Scientist: The starting design is an 80-residue minibinder against a DUF2867 domain-containing protein from Hymenobacter.

The target sequence is: MTTSAIHTTSLIRQALPQVDFLDAYCLDLPPGSQLTASEAAQACLQQAPAWVLWLMRLRNALVKKLSLATTLPPGMQLLHRPLEPGDFVGPFRTFAASPTEVLLGLNDRHLDFRVSVLVAQEPDATRVFMSTAVQYHNLAGRLYFAVVRPFHAAVVPAMLRAGRARLLGRVL

The starting binder is: MTRAERRARVLERAEELMRELYGDDAPGRWEITFDEDLIVLRARGDDISHLIPFDDGDDDPDARAEEIVEVVEVYRRVYQ

In silico complex, binder last:
């Protein structure tokens, strides 16, 4: 099955009524790696690097009269069970969960954000897809994401590398 | 422009920009392939790919090449 065919089946495709930004990253793990989407999401997203947290603070400084729904838990707890809707992973709330895919995100008045973590077992690799979709609701949301976008391109691979280290280190 | 011509233009322009910005050996450090509606971009030897949507009918190949180079720039600054 091709990378495009796997990504096309992702929950990210229908996660928002309108998608203003969409991208994805794929991490290859050794074939037959045993993991669930809940484990992959927590390995990659639970412990955001400090510069990601700094980025979130910068966002607040730039749009301080704009109310974004604040997710209170900064994602410092690991859940030792499969994720369920309502659980938090890092700053994100779980919207849907299955053994192969977890959809997370936030909603607020300026933009809606979704991230999907999908685990696909292929003969040549176990693949972890991290896909991101954003819907803007107004100019403030658009400007916020314009500032965030270059950091997003740095952050997602960093989170996948951190997750890889955790997942492979726990396996051996 | 045909599908094949659009894909070739993305590659040609991305490699041209990479040589211009980072030197003649820079394009060889990256794999750029096409999978249906995706550009698949990976640094050689890495296990992480960046997936960039590419609609062969409507997308500007030069804009996609610039997006590829943007990803390369971030990788160079953060991960090299």
């Amino acid at each position: 099955m091709t990378t495009s065919a796997i990504h096309t089946t992702s929950l990210i495709r229908q996660a928002l009524p309108q998608v203003d930004f969409l991208d994805a990253y794929c991490l290859d793990l050794p074939p037959g790696s045993q993991l669930t989407a809940s484990e992959a999401a927590q390995a990659c997203l639970q412990q955001a690097p400090a510069w990601v947290l700094w980025l979130m603070r910068l966002r607040n400084a730039l749009v301080k009269k704009l109310s974004l729904a604040t997710t209170l838990p900064p994602g410092m707890q690991l859940l030792h069970r499969p994720l369920e809707p309502g659980d938090f992973v890092g700053p994100f709330r779980t919207f849907a969960a299955s053994p192969t895919e977890v959809l997370l995100g936030l909603n607020d008045r300026h933009l809606d954000f979704r991230v999907s973590v999908l685990v696909a077992q292929e003969p040549d690799a176990t693949r972890v897809f991290m896909s991101t979709a954003v819907q803007y609701h107004n100019l403030a949301g658009r400007l916020y994401f314009a500032v965030v976008r270059p950091f997003h391109a740095a952050v997602v691979p960093a989170m996948l590398r951190a997750g890889r280290a955790r997942l492979l280190g726990r396996v051996l | 422009m045909t599908r094949a011509e659009r894909r070739a233009r993305v590659l040609e322009r991305a490699e041209e920009l990479m040589r211009e910005l980072y030197g003649d050996d820079a394009p060889g450090r990256w794999e750029i392939t096409f999978d249906e509606d995706l550009i698949v971009l990976r640094a050689r030897g890495d296990d992480i790919s960046h997936l960039i949507p590419f609609d062969d009918g409507d997308d500007d190949p030069d804009a996609r090449a610039e997006e590829i180079v943007e990803v390369v720039e971030v990788y160079r600054r953060v991960y090299q």

How does it sit?

Colleague: Every structure and binding outcome here is computed, not measured. The binder's third strand pairs with a target strand, with backbone hydrogen bonds from binder L51, S49 and D47 to target A24, C26 and D28. Binder residues 35 to 38 meet the target's N-terminus, while the binder's third helix lies against the target helix running from R149 to R164.

Scientist: The first variant changes binder loops with D35L, E36Q and D47G. D35 hydrogen-bonds to the target's T3 and S4 backbone, E36 touches S4, and D47 contacts L27 and D28 and forms a salt bridge with R164. Upgrade or downgrade?

Colleague: A large predicted downgrade. L35 and Q36 make no hydrogen bonds to the target, binder D37 and L38 lose their hold, and G47 keeps only its backbone bond. Loosening both ends of the interface may be the cause, but no single change can be blamed.

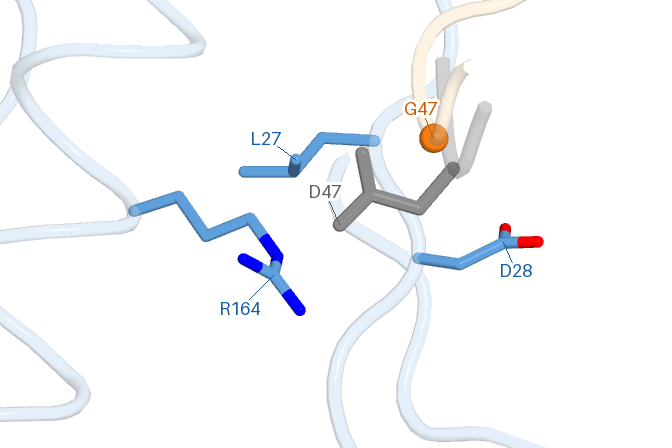
D47G near target L27, D28 and R164, with the old side chain gray, the new one orange and target residues blue. Here and below, any dashes link polar atoms that lie close in one sampled model; the discussion ignores those that don't recur across predictions.

Scientist: Take L38Y, D46Q and D47E. L38, on the second strand, rests on target T3 and S4, while D46 and D47 pair with R161 and R164. Better or worse than the incumbent?

Colleague: Neither; predicted binding is about equal. Y38 packs against target T3 and I6 and hydrogen-bonds to R13, but both salt bridges go. Gains and losses may cancel, or those bridges may matter little.

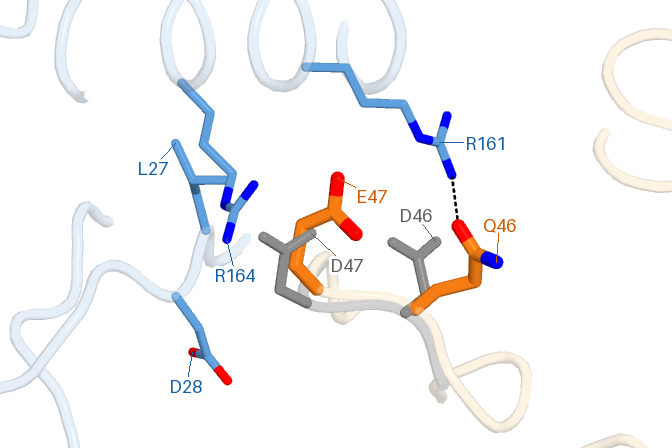
D47E and D46Q near target L27, D28, R161 and R164.

Scientist: How do D37L and Y75F change binding? Loop residue D37 hydrogen-bonds to target S4, and Y75, on the third helix, grazes R161.

Colleague: They leave predicted binding as is. L37 bonds to S4 through its backbone and F75 still grazes R161, so neither the carboxylate nor the hydroxyl looks essential.

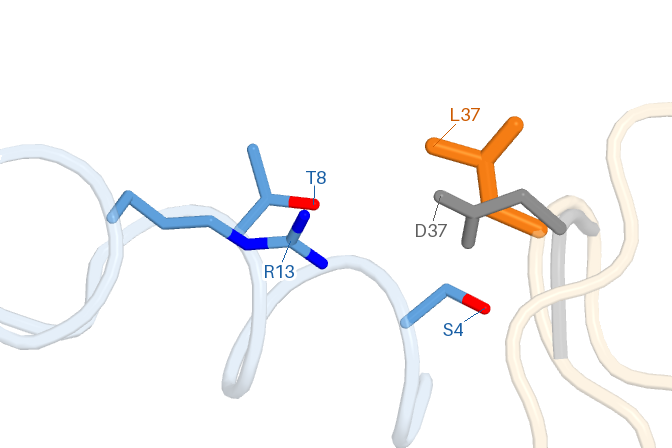
D37L near target S4, T8 and R13.

Scientist: Can I order D35H without worrying about losing binding? It replaces the aspartate bonded to the target's T3 and S4 backbone.

Colleague: Yes, binding is expected to hold steady. H35 only brushes target M1 and T3, while binder H50 gains a hydrogen bond to D23. The aspartate's bonds seem dispensable.

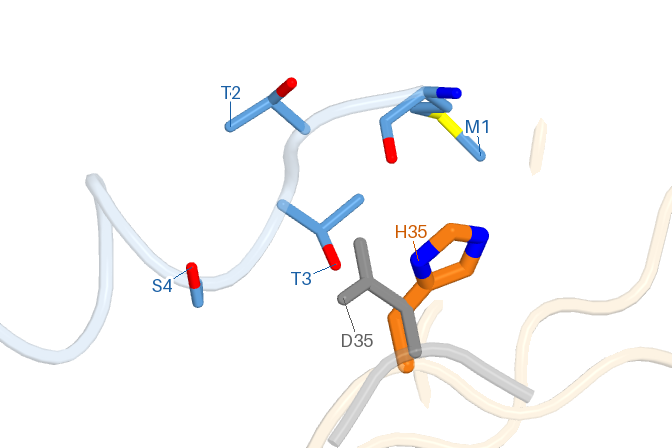
D35H near target M1, T2, T3 and S4.

Scientist: Do I48G and D58P make the association less stable? I48, on the third strand, packs against target L27, L160 and R161; loop residue D58 has no lasting contact.

Colleague: Yes, far less stable in the prediction, which finds no reliable placement for the binder. Glycine probably empties a hydrophobic contact and loosens the pairing strand, though the proline could also disturb the fold.

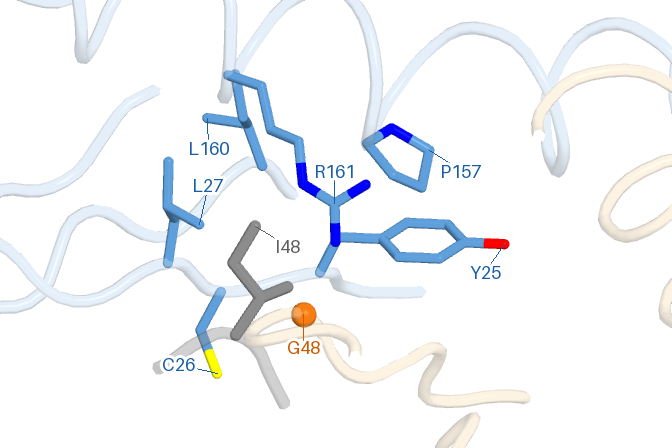
I48G near target Y25, C26, L27, P157, L160 and R161.

Scientist: Does I48W with V74M render the binder less effective? Besides that same isoleucine, it replaces a third-helix valine lying on target A153 and A154.

Colleague: Yes, it is predicted to be much less effective, again without a trustworthy bound arrangement. Both side chains grow, so either could crowd the target helix and prevent the strands from meeting.

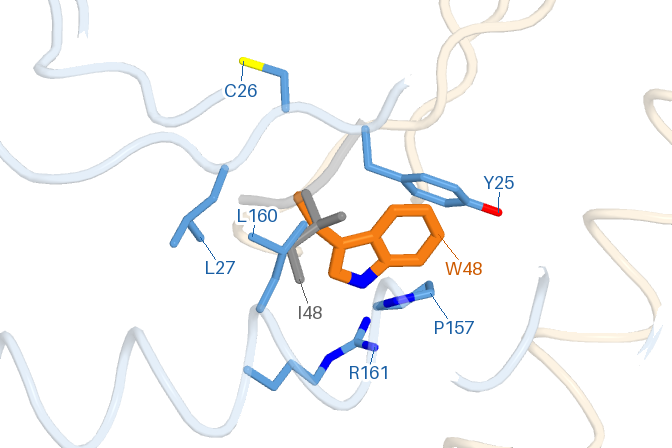
I48W, laid onto the earlier design's pose, near target Y25, C26, L27, P157, L160 and R161.

Scientist: What about L38F alone, replacing the leucine on target T3 and S4? Upgrade or downgrade?

Colleague: A predicted upgrade, and it becomes the incumbent. F38 packs against target T3 and I6, and binder V40 now reaches M1. The broader hydrophobic face probably seats the target's N-terminus better. Tyrosine made similar contacts, but its hydroxyl or its companion changes may have offset the benefit.

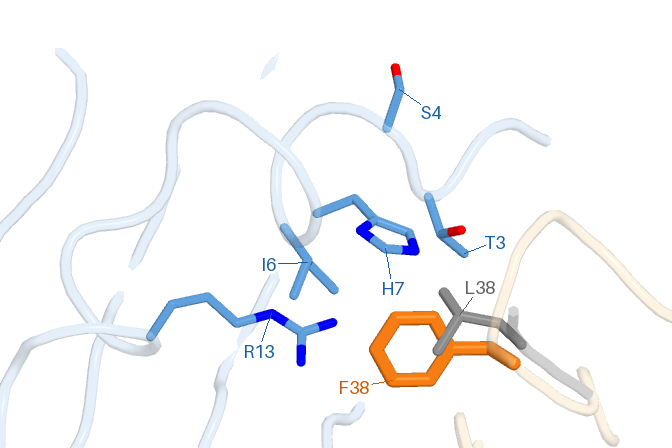
L38F near target T3, S4, I6, H7 and R13.

Scientist: Tell me whether L51K with E67P leaves binding better or worse. Third-strand L51 contacts target M1, T3, A24 and F129, and third-helix E67 forms a salt bridge with R149.

Colleague: Far worse, by prediction. K51 keeps A24 and F129 but loses M1 and T3, and P67 leaves R149. A charge in a hydrophobic patch and a proline in a helix are both plausible causes.

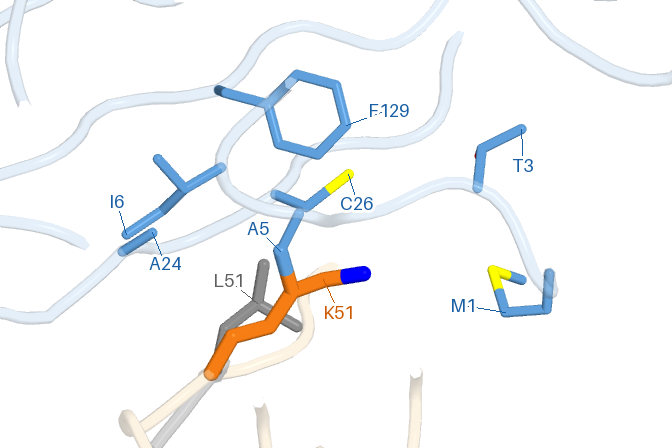
L51K near target M1, T3, A5, I6, A24, C26 and F129.

Scientist: How does E36Q alone change binding? In the incumbent, E36 touches target S4 and H7.

Colleague: It leaves modelled binding as is. Glutamine has a similar shape and touches the same residues, so the charge appears unnecessary.

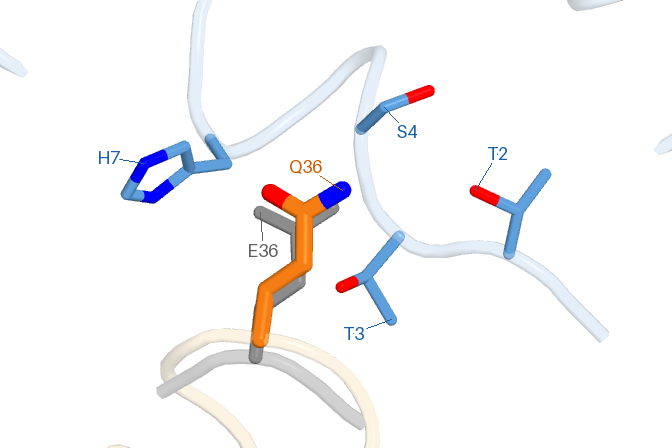
E36Q near target T2, T3, S4 and H7.

Scientist: Could I safely order D47S? D47 has its backbone bond to target D28 and its salt bridge with R164.

Colleague: Yes, predicted binding holds steady. Serine keeps the backbone bond and still touches R164, suggesting that the salt bridge adds little.

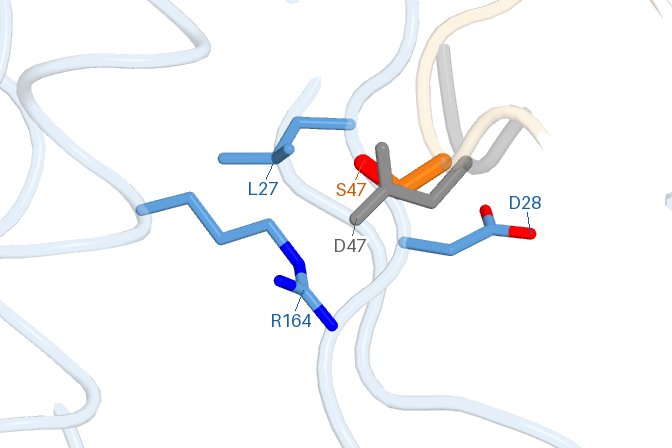
D47S near target L27, D28 and R164.

Scientist: Do D47N and I48V destabilize the association? D47 pairs with target R164, and I48 now contacts L27, P157, L160 and R161.

Colleague: No, computed stability is about the same. N47 keeps the D28 backbone bond, and V48 loses only L27. Valine is branched, hydrophobic and suited to strands, which may explain why this variant holds where those with glycine or tryptophan fail.

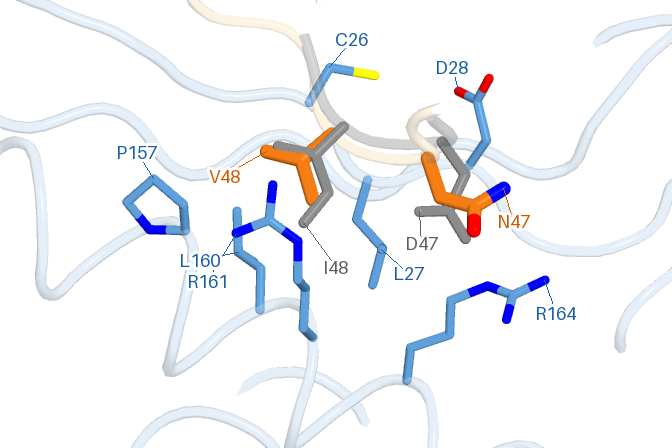
I48V and D47N near target C26, L27, D28, P157, L160, R161 and R164.

Scientist: Do L51Q and Y79R make the binder less effective? L51 sits among target M1, T3, A24 and F129. Y79, ending the third helix, packs against P157 and R161 and hydrogen-bonds to the A154 and A158 backbone.

Colleague: Yes, less effective in the prediction. Q51 keeps A24 and touches A5 but loses the rest, while R79 puts a positive charge beside target R161. Poorer hydrophobic packing and repulsion may both contribute.

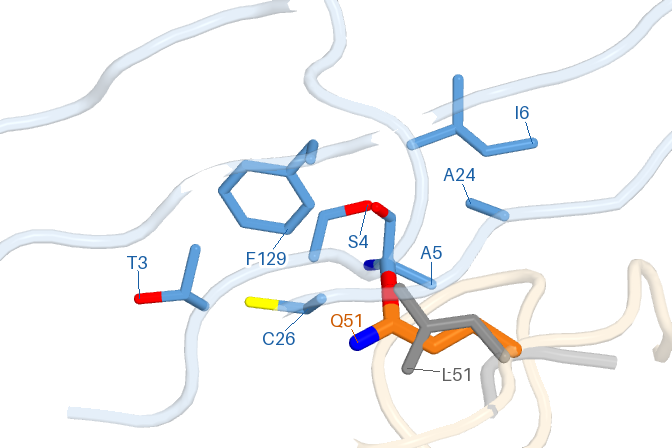
L51Q near target T3, S4, A5, I6, A24, C26 and F129.

Scientist: Is D35P an upgrade or a downgrade? D35 currently touches target T2 and hydrogen-bonds to T3.

Colleague: Neither; a predicted sideways move. Proline just skims target M1 and T3, while binder E36 gains a bond to the S4 backbone. The loop seems able to find alternative contacts.

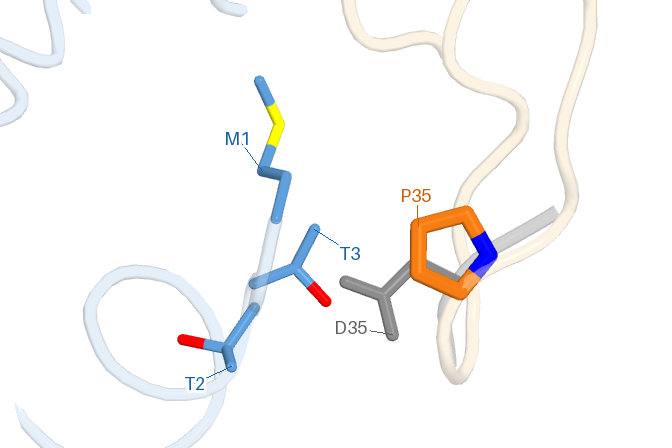
D35P near target M1, T2 and T3.

Scientist: Consider A43G, H50Y and V74A. Second-strand A43 makes no lasting contact, third-strand H50 bonds to target D23 and lies on Y25, and V74 covers A153 and A154. Better or worse?

Colleague: Predicted binding is worse. Y50 touches Y25 and P157 but loses the D23 bond, and A74 reaches only A153. Either loss could matter, and G43, still without contact, may weaken the binder's own sheet.

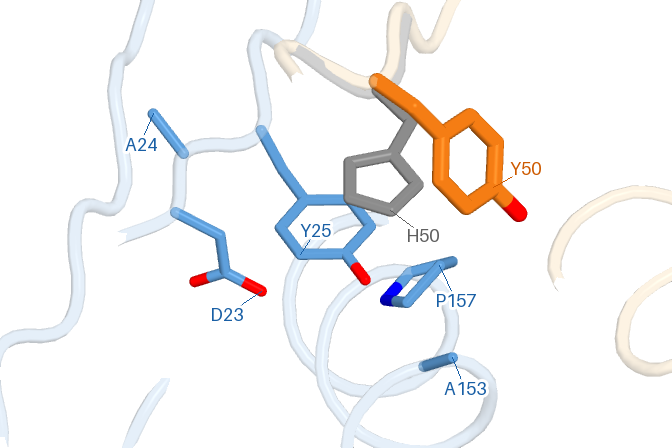
H50Y near target D23, A24, Y25, A153 and P157.

Scientist: What do W30F and E36G do to binding? First-strand W30 has no regular target contact, and E36 touches S4 and H7.

Colleague: They leave it about the same, by prediction. F30 stays off the interface and G36 hardly reaches S4. Binder F38 shifts from target T3 and I6 to S4 and H7, suggesting that this region allows more than one fit.

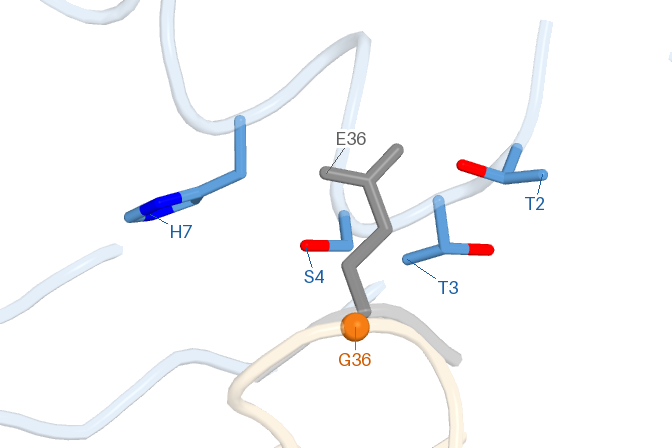
E36G near target T2, T3, S4 and H7.

Scientist: Can I order V71A with Y79N without losing binding? Both are on the third helix. V71 has no lasting target contact, while Y79 engages A154, P157, A158 and R161.

Colleague: Yes, binding is predicted to improve, and this becomes the incumbent. Neither new residue keeps a steady target contact, though binder V78 now packs against A154. Smaller side chains might let the helix settle closer, but the contacts don't really explain the gain or assign it to either change.

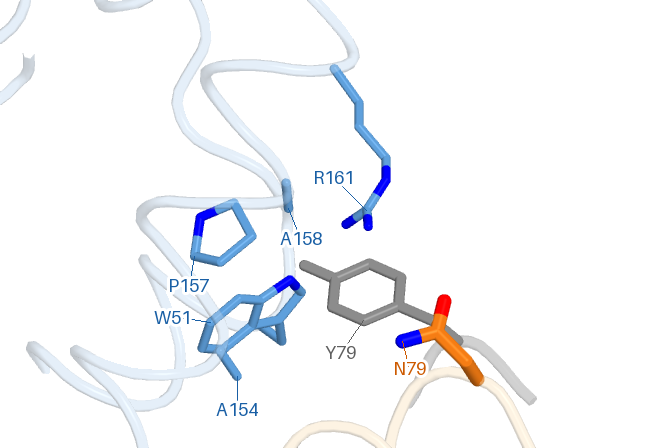
Y79N near target W51, A154, P157, A158 and R161.

Scientist: Do E36T, D47N and E67Y make the association less stable? E36 now only brushes target T3, S4 and H7, while D47 and E67 form salt bridges with R164 and R149.

Colleague: No, it is predicted to become more stable, so all three are kept. T36 makes a backbone hydrogen bond to target S4, which binder D35 also engages. N47 keeps its D28 bond, and Y67 packs against R149, a contact that suits an aromatic ring. Earlier variants suggest that position 47 contributes little to the gain, but none isolates the cause.

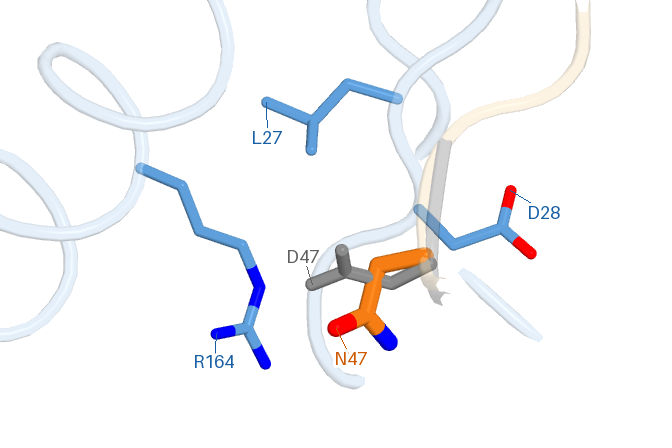
D47N near target L27, D28 and R164.

Scientist: Which design comes out best overall?

Colleague: That last variant, carrying E36T, L38F, D47N, E67Y, V71A and Y79N. It is predicted to bind far better than the start, with a confidently modelled interface.

Its sequence is: MTRAERRARVLERAEELMRELYGDDAPGRWEITFDTDFIVLRARGDNISHLIPFDDGDDDPDARAEYIVEAVEVYRRVNQ

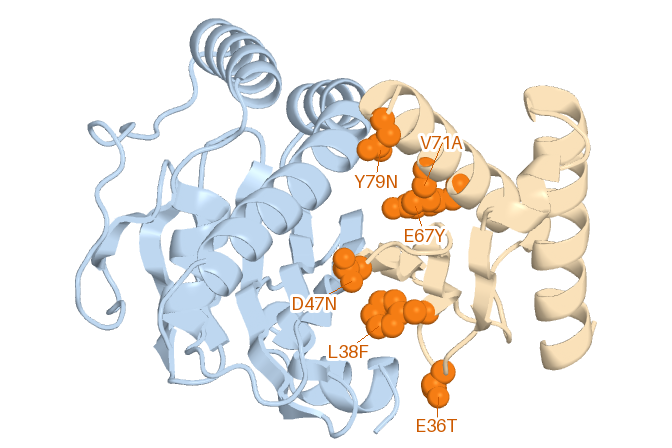
The whole final complex, with the target pale blue, the binder pale orange and side chains that differ from the start as orange spheres.

Scientist: So what does this target want from a binder?

Colleague: The predictions favor a strand at binder positions 47 to 51, paired with target A24 to D28. It should carry a medium-sized branched hydrophobe at 48 against P157 and L160, and leucine at 51 against A24 and F129. Histidine at 50 and valine at 74 are worth keeping, although neither is tested alone.

Phenylalanine at 38, against the target's N-terminal helix, is the only gain isolated to one change. Tyrosine at 67, threonine at 36, alanine at 71 and asparagine at 79 are favored as parts of combinations. Positions 35 to 37 accept varied side chains, and the salt bridges to the target's arginines appear optional.

The predictions argue against glycine or tryptophan at 48, polar or charged residues at 51, proline within the third helix, a positive charge beside target R161, and stripping contacts from both interface loops at once. Each of those warnings rests on variants with several changes.